# Designing a minibinder against the AbiEii toxin

The target was the nucleotidyl transferase AbiEii toxin of a type IV toxin-antitoxin system from Betaproteobacteria.

Target sequence: MKTSNLVNAYVLPNLFYELMFLEERIDLDRQDWSDQKCVDKIIQEAVLPRFSAFTVETKTVVRNTLRYLLATQGESSEMWDIVWQASSAPIPTPHGVRSFVQRSYELLFGEEPLPLAEELQSYNVNHEMQLANRLN

Starting binder sequence: SEEDKEFIKKVDGFAIQLLMYVDLFPMPEEDRKEILDSVEYMKKHFLVPEPSDENKRQFARMEKHLKKIALRAVEAAKQ

This is the structural model for those sequences.
Amino acid sequence: MKTSNLVNAYVLPNLFYELMFLEERIDLDRQDWSDQKCVDKIIQEAVLPRFSAFTVETKTVVRNTLRYLLATQGESSEMWDIVWQASSAPIPTPHGVRSFVQRSYELLFGEEPLPLAEELQSYNVNHEMQLANRLN
Amino acid sequence: SEEDKEFIKKVDGFAIQLLMYVDLFPMPEEDRKEILDSVEYMKKHFLVPEPSDENKRQFARMEKHLKKIALRAVEAAKQ
């Protein structure tokens, strides 16, 4: 399967998988989840290390997917609920799941320009879960 | 009800996560079988239109147990 232009939302539960175990490391009830510093620290400690461990192939699909979803999905999109529930993350997102995902993107890749229509059209969007689970 | 819809989403999401762990992390065959059997059980008994209060309590117990199994596999892979 060609993956260089793949978009698959189910790579995001893999990216976020450590959030399910966060209570093993911190007291979730003592966190101010509306505070960007709290959110940034969690992303830096639980999301960035997972991303760094991915193969180049998987990193590419994660980046494609983040860029595509952030460019095409508004705050109210069902896609954010699907991603978050599939991540089984026990943390509140008072600013919304999209905001958490956008901040993750910014900390991973910096502030890149939004994708142009040509880039979006170049993606192979395929949300088959088994396809994502073959990437590492 | 909205509560029932949220429960169903939570169960479905957890099942997806467990299948990911089975695919990504080596684990003893008995743990793998227990996870896979539990996913099938959850799909059959909890992904229903009107889950009972007992279903929700049972899911909470299963979730706690299965998270421990998954954590063991993740921690073993880091060794």
């Amino acid at each position: 399967m060609k993956t260089s232009n793949l978009v698959n939302a189910y790579v995001l539960p893999n990216l976020f998988y450590e959030l399910m175990f966060l209570e093993e490391r911190i007291d979730l009830d003592r966190q101010d989840w509306s505070d960007q510093k709290c959110v940034d620290k969690i992303i830096q400690e639980a999301v960035l290390p997972r991303f760094s461990a991915f193969t180049v192939e998987t990193k590419t699909v994660v980046r494609n997917t983040l860029r595509y979803l952030l460019a095409t999905q508004g705050e109210s999109s069902e896609m954010w609920d699907i991603v978050w529930q599939a991540s089984s993350a026990p943390i509140p997102t008072p600013h919304g799941v999209r905001s958490f995902v956008q901040r993750s993107y910014e900390l991973l890749f910096g502030e890149e320009p939004l994708p142009l229509a040509e880039e979006l059209q170049s993606y192979n969007v395929n949300h088959e879960m088994q396809l994502a689970n073959r990437l590492n | 009800s909205e509560e029932d819809k949220e429960f169903i989403k939570k169960v479905d999401g957890f099942a997806i996560q467990l299948l990911m762990y089975v695919d990504l992390f080596p684990m003893p065959e008995e743990d793998r079988k227990e996870i896979l059997d539990s996913v099938e059980y959850m799909k059959k008994h909890f992904l229903v239109p009107e889950p009972s209060d007992e279903n929700k309590r049972q899911f909470a117990r299963m979730e706690k147990h299965l998270k421990k199994i998954a954590l063991r596999a993740v921690e073993a892979a880091k060794q």

All structures were computer models, and all effects on binding were predicted from them rather than measured.

## 1. Q17L/K67Y

The first variant introduced Q17L/K67Y into the starting binder. Q17, in helix 1, had hydrogen-bonded to the target backbone at P13 and A86 and rested against target S87. K67, in helix 3, had packed against target M20, bonded to its backbone and formed a salt bridge with target E23.

Predicted affinity fell sharply, and the starting binder remained the working design. The variant could not be placed reliably on the target. Lost polar contacts may have been responsible, but the effects of the two edits could not be separated.

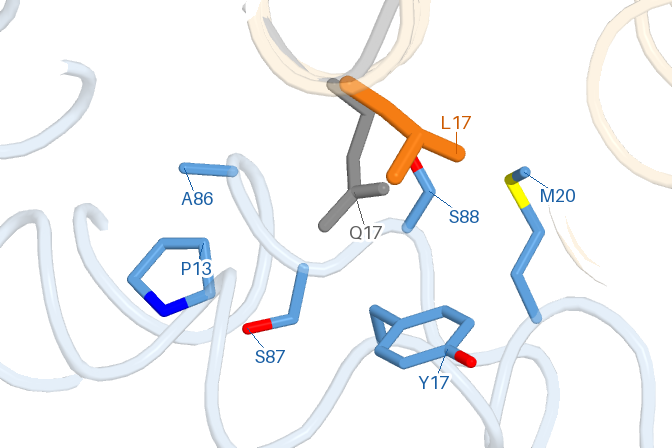
Q17L is overlaid on the earlier pose, with the old side chain gray, the new one orange, and target P13, Y17, M20, A86, S87 and S88 blue. These views use one predicted model apiece and draw its polar contacts as dashes; some don't hold up in repeat predictions, and the text doesn't count them.

## 2. I16L/N55D

I16L/N55D altered a helix 1 isoleucine that lay against target Y10, A86 and M129, and a helix 3 asparagine with no stable target contact. The variant was inferior by the score and was set aside. Its binding position was uncertain. Leucine branches farther from the backbone than isoleucine and may have fitted this patch less well, although I16L was not tested alone.

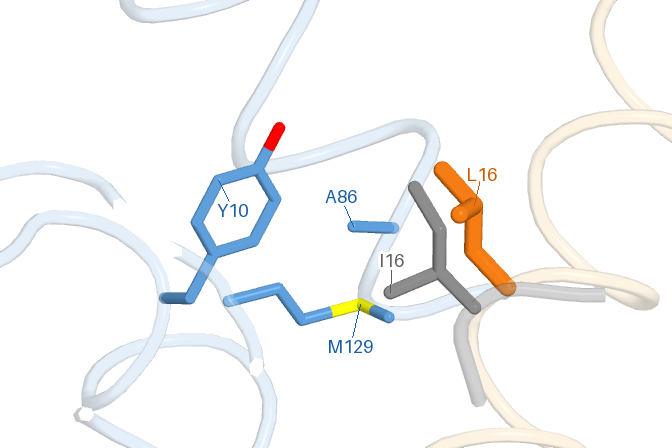
I16L is shown beside target Y10, A86 and M129.

## 3. M20E/V74A

Before M20E/V74A, binder M20 in helix 1 touched target N14 and N133, while binder V74 in helix 3 touched target Y17. The calculation strongly disfavored the pair, which was dropped. No dependable complex emerged. Partly burying a charge and shrinking a hydrophobic side chain were both plausible costs.

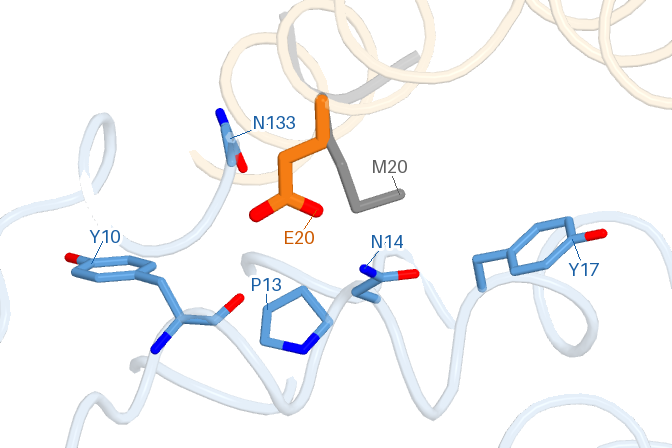
M20E is overlaid on the earlier pose near target Y10, P13, N14, Y17 and N133.

## 4. L24Q

L24Q placed an amide in helix 1 where leucine had only grazed target N14, R50, N133 and L135. This variant came out behind in the prediction, and the working design kept its leucine. The model gave no trustworthy placement, so contacts could not explain the result.

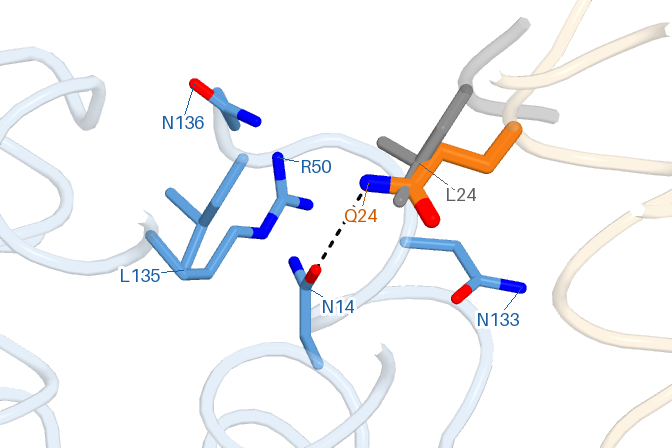
L24Q is shown with target N14, R50, N133, L135 and N136.

## 5. F14V/Q17I

F14V/Q17I changed two helix 1 residues: F14, which leaned on target M20, and Q17, which bonded to the target backbone at P13 and A86. Predicted affinity fell steeply, and neither edit was kept. The binder's orientation on the target was unresolved. Both replacements were β-branched, a shape that helices tend to disfavor, and their shorter reach may also have mattered.

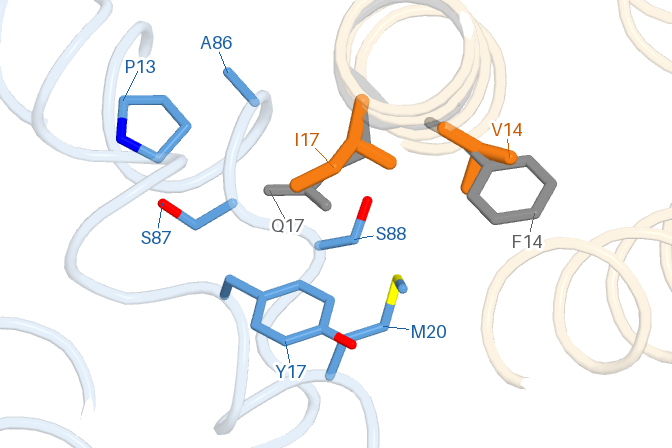
F14V/Q17I appears with target P13, Y17, M20, A86, S87 and S88.

## 6. Y21L

Binder Y21, in helix 1, sat against a hydrophobic patch formed by target Y17, M20 and F21. Y21L exchanged its ring for a smaller aliphatic side chain. Predicted affinity rose markedly, and the variant became the working design.

Leucine touched the same target residues. Nearby, binder Q17 gained packing against target A86 and S88, while binder E6 came close to the like-charged target D81. Leucine probably fitted the patch more easily than the bulky tyrosine, allowing helix 1 to settle against the target.

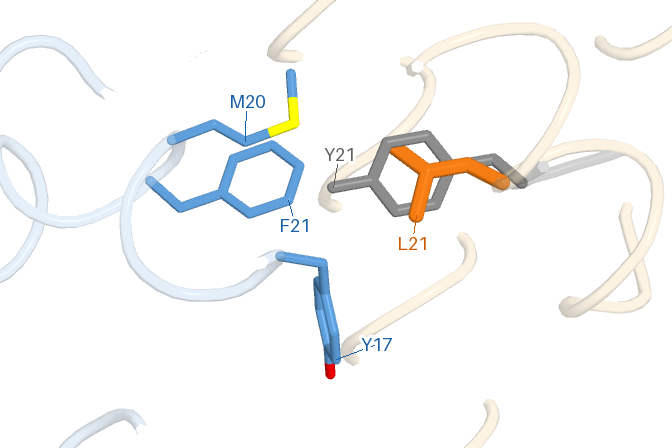
Y21L is shown against target Y17, M20 and F21.

## 7. K9I

K9I replaced a helix 1 lysine that formed a salt bridge with target D81 and packed against target Q85. The variant was disfavored by the calculation, so lysine stayed. Isoleucine still touched target Q85 but could not pair with a charge. Binder Q17 also lost its packing on target A86, and binder E6 no longer lay near target D81. This polar site may have suited a flexible, charged residue better than a branched hydrophobic one.

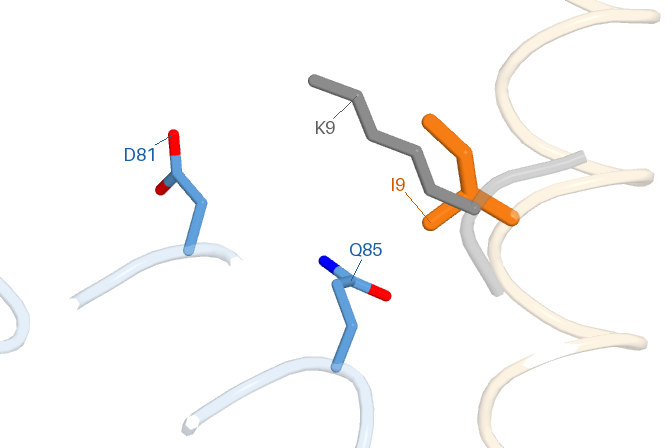
K9I is drawn next to target D81 and Q85.

## 8. K78R

K78R kept the positive charge of a helix 3 residue that paired with target E18 and lay near the positive target R25. Predicted affinity was essentially unchanged, and the edit was not adopted. Arginine had the same salt bridge and the same like-charged neighbor, which suggested a similar balance of attraction and repulsion.

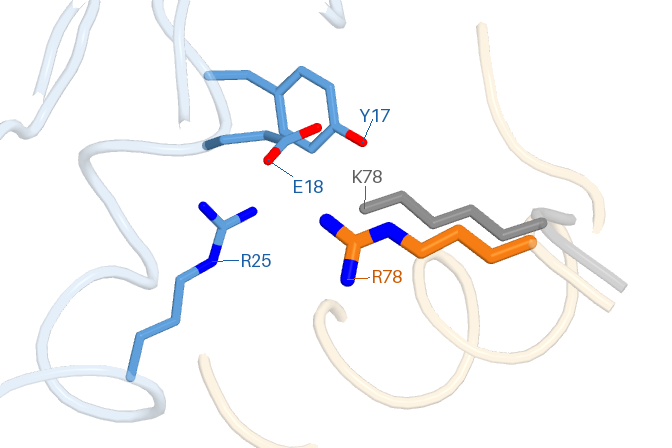
K78R is shown with target Y17, E18 and R25.

## 9. A70E

In helix 3, A70E substituted glutamate for an alanine that rested on target F21. The variant was far inferior by the score and was discarded. It had no reliable modelled position on the target. A larger, charged side chain was probably hard to accommodate where a methyl group had met an aromatic ring.

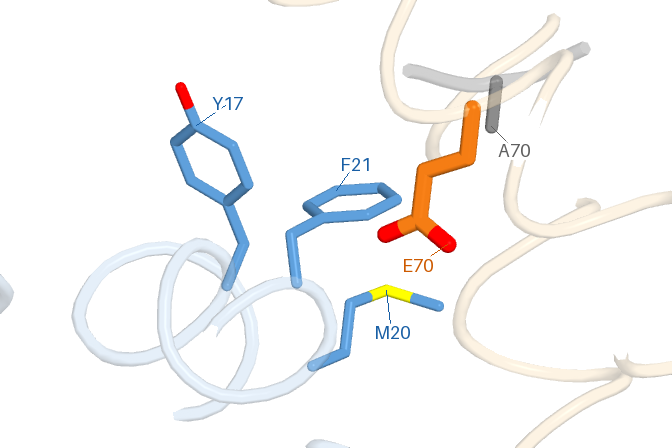
A70E is overlaid on the earlier pose beside target Y17, M20 and F21.

## 10. D12E/N55D

D12E/N55D involved residues in helices 1 and 3 that made no consistent contact with the target. The variant came out about level with the working design, which was retained.

Neither new residue engaged the target. Binder Q17 lost its packing on target A86, and target D81 lost both its proximity to binder E6 and its salt bridge with binder K9. Loss of that bridge alone was therefore unlikely to explain the K9I result. The tolerance of N55D here also pointed tentatively to I16L as the costly edit in variant 2.

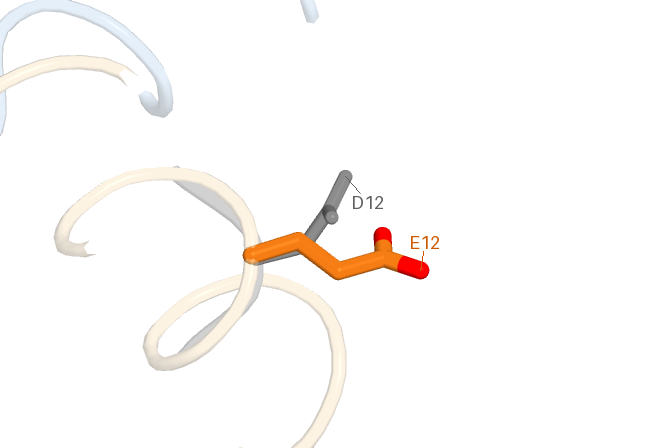
D12E is shown with no target residue near enough to draw.

## 11. K10S

K10S shortened a helix 1 lysine that only brushed target Q85. The calculation showed no clear preference, and the working design stood. Serine made no lasting target contact, consistent with a peripheral position. Binder E6 and K9 again lost their interactions with target D81 without an evident net cost.

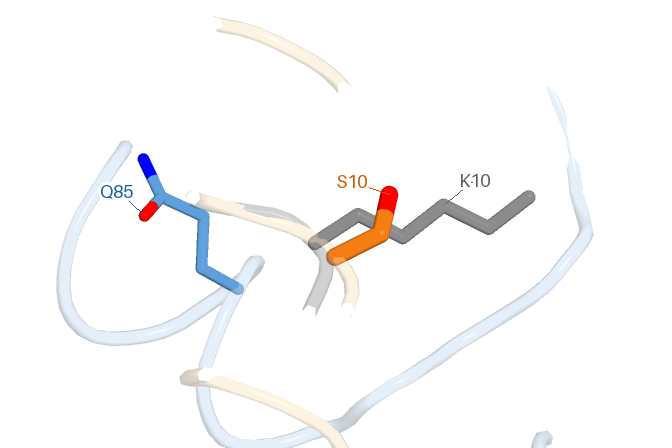
K10S appears alongside target Q85.

## 12. A15I/Q17M

A15I/Q17M combined two edits in helix 1. A15 had no regular target partner, whereas Q17 by now packed against target M20, A86, S87 and S88 and bonded to the backbone of target S87. The variant was superior by the score, and both edits entered the working design.

Binder I15 still had no steady partner, but binder M17 lay across target P13, Y17, M20, S87 and S88. Binder L21 gave up its contacts with target M20 and F21. Unbranched, flexible methionine may have suited this partly hydrophobic site, although an indirect contribution from A15I could not be excluded.

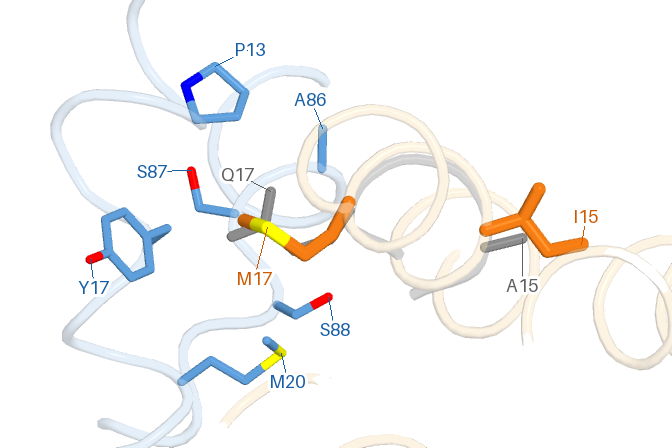
A15I/Q17M is shown with target P13, Y17, M20, A86, S87 and S88.

## 13. L24Q

L24Q was next made in the working design carrying A15I/Q17M/Y21L, where leucine still only skimmed target N14, R50, N133 and L135. The variant came out ahead in the prediction and was carried forward.

Glutamine packed against target N14 and hydrogen-bonded to it, to target R50 and to the target backbone at N133 and L135. Binder D23 lost its hydrogen bond to target N133, and binder M20 its contact with target P13. Because the same edit had been disfavored in variant 4, the intervening edits had probably positioned helix 1 so that the amide could reach its partners. Hydrogen bonds need precise geometry, so their value can depend on the surrounding sequence.

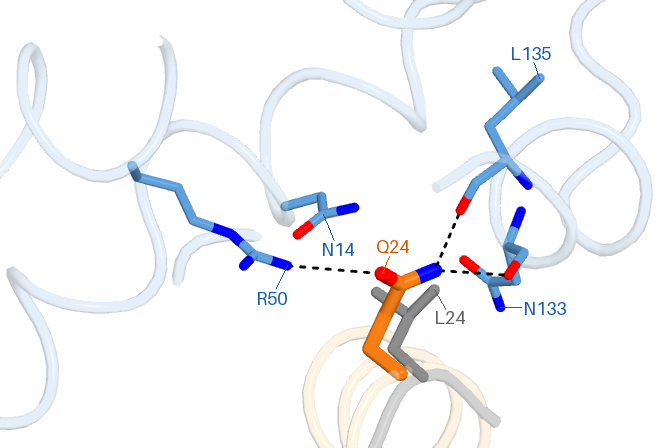
L24Q is drawn among target N14, R50, N133 and L135.

## 14. G13M

G13M added a long side chain to helix 1 where glycine had made only marginal contact with target Q85, A86 and S88. Predicted affinity fell by a wide margin, and glycine was retained.

The new methionine packed against target I82, Q85 and A86. Binder M17 traded target S88 for A86, and binder E6 left the vicinity of target D81. Despite the added contacts, the extra bulk probably hindered the close approach that glycine had allowed.

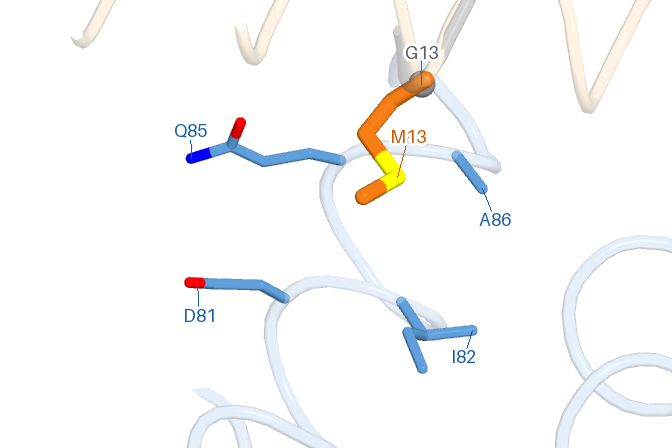
G13M is shown beside target D81, I82, Q85 and A86.

## 15. M17N/K67R

M17N/K67R replaced the methionine spanning target P13, Y17, M20, S87 and S88, and the lysine that engaged target M20 and E23. The pair came out far behind in the prediction and was not kept.

Asparagine bonded to the target backbone at A86 and S87 but no longer packed on target P13, Y17 or M20. Arginine kept the contacts with target M20 and added a backbone bond to target S88, but lacked the salt bridge to target E23. The new bonds, and added packing by binder A70 and V74 on target F21, apparently did not offset these losses. Neither edit could be singled out.

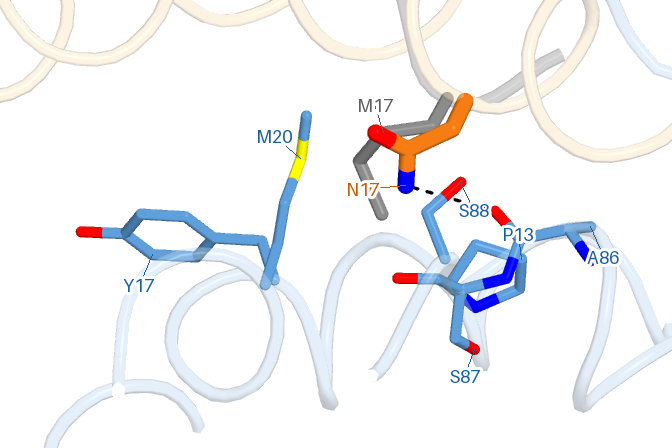
M17N appears with target P13, Y17, M20, A86, S87 and S88.

## 16. M17R

M17R put a positive charge where binder methionine had touched target P13, Y17, M20, S87 and S88. The calculation heavily disfavored it, leaving the working design unchanged.

Arginine hydrogen-bonded to target N14 and the backbone of target P13, but neither it nor binder L21 packed on target Y17. Binder M20 also exchanged target N14 for Y10. The likely costs were partial burial of a charge and disturbed hydrophobic packing.

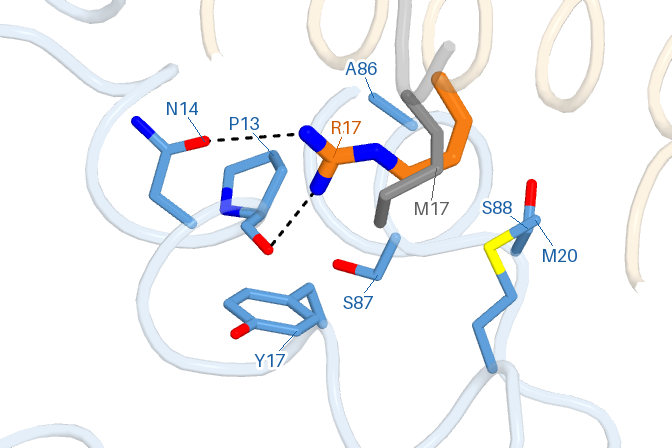
M17R is shown among target P13, N14, Y17, M20, A86, S87 and S88.

## 17. E6F/L71P

E6F/L71P changed the helix 1 glutamate near target D81 and a helix 3 leucine that lay against target F21 and E24. Predicted affinity fell greatly, and both edits were dropped. No convincing binding arrangement was found. Proline lacks the backbone NH needed for helical hydrogen bonding and probably distorted helix 3, but the effect of E6F remained unknown.

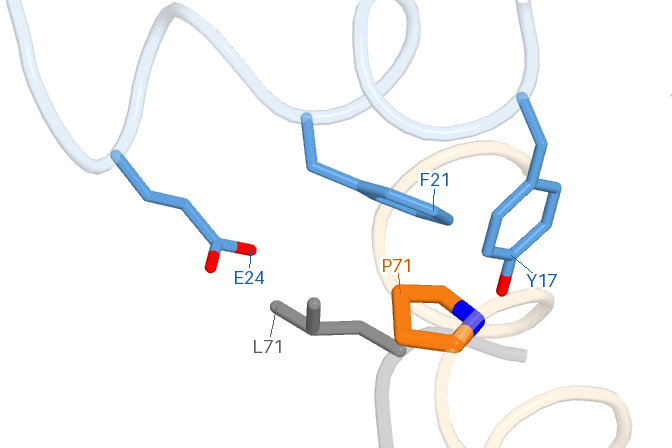
L71P is drawn with target Y17, F21 and E24.

## The final design and what the predictions favored

The best design was variant 13, which carried A15I/Q17M/Y21L/L24Q. It was far superior to the starting binder by the score, and its interface was modelled with confidence.

Final binder sequence: SEEDKEFIKKVDGFIIMLLMLVDQFPMPEEDRKEILDSVEYMKKHFLVPEPSDENKRQFARMEKHLKKIALRAVEAAKQ

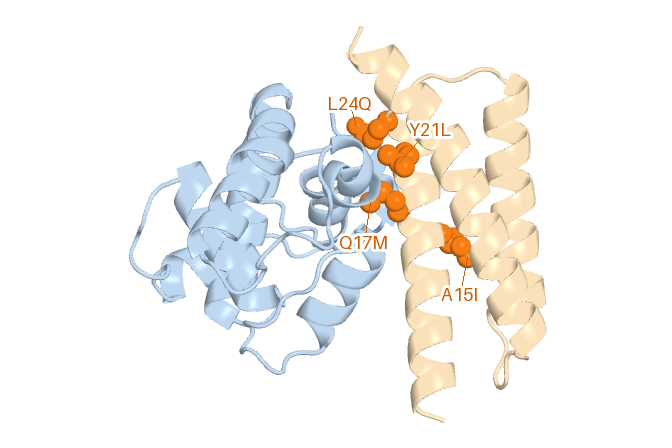
The final complex is shown with the target pale blue, the binder pale orange and side chains that differ from the start as orange spheres.

The predictions favored a hydrophobic center built from helices 1 and 3. Binder F14, M17, L21, L71 and V74, together with loop residue F25, covered target Y17, M20 and F21, while binder I16 and M20 extended the packing toward target Y10 and N133. The clearest gain came from leucine in place of tyrosine at binder position 21. At position 17, the results pointed to a long, flexible, uncharged side chain, although methionine was only introduced together with A15I.

Around this center, the favored design carried polar residues. Binder Q24 bonded to target N14, R50 and the nearby backbone, but was favored only after the other helix 1 edits. Binder K9, K67 and K78 paired with target D81, E23 and E18, respectively, and arginine served about equally well at position 78.

The calculation disfavored bulk at binder position 13, isoleucine at 9, arginine at 17 and glutamate at 70. Paired edits argued less directly against a charge at binder position 20, smaller residues at 14 and 74, and proline in helix 3. Overall, the predictions favored close nonpolar packing at the center, with added hydrogen bonds at the edge where they left that packing largely intact.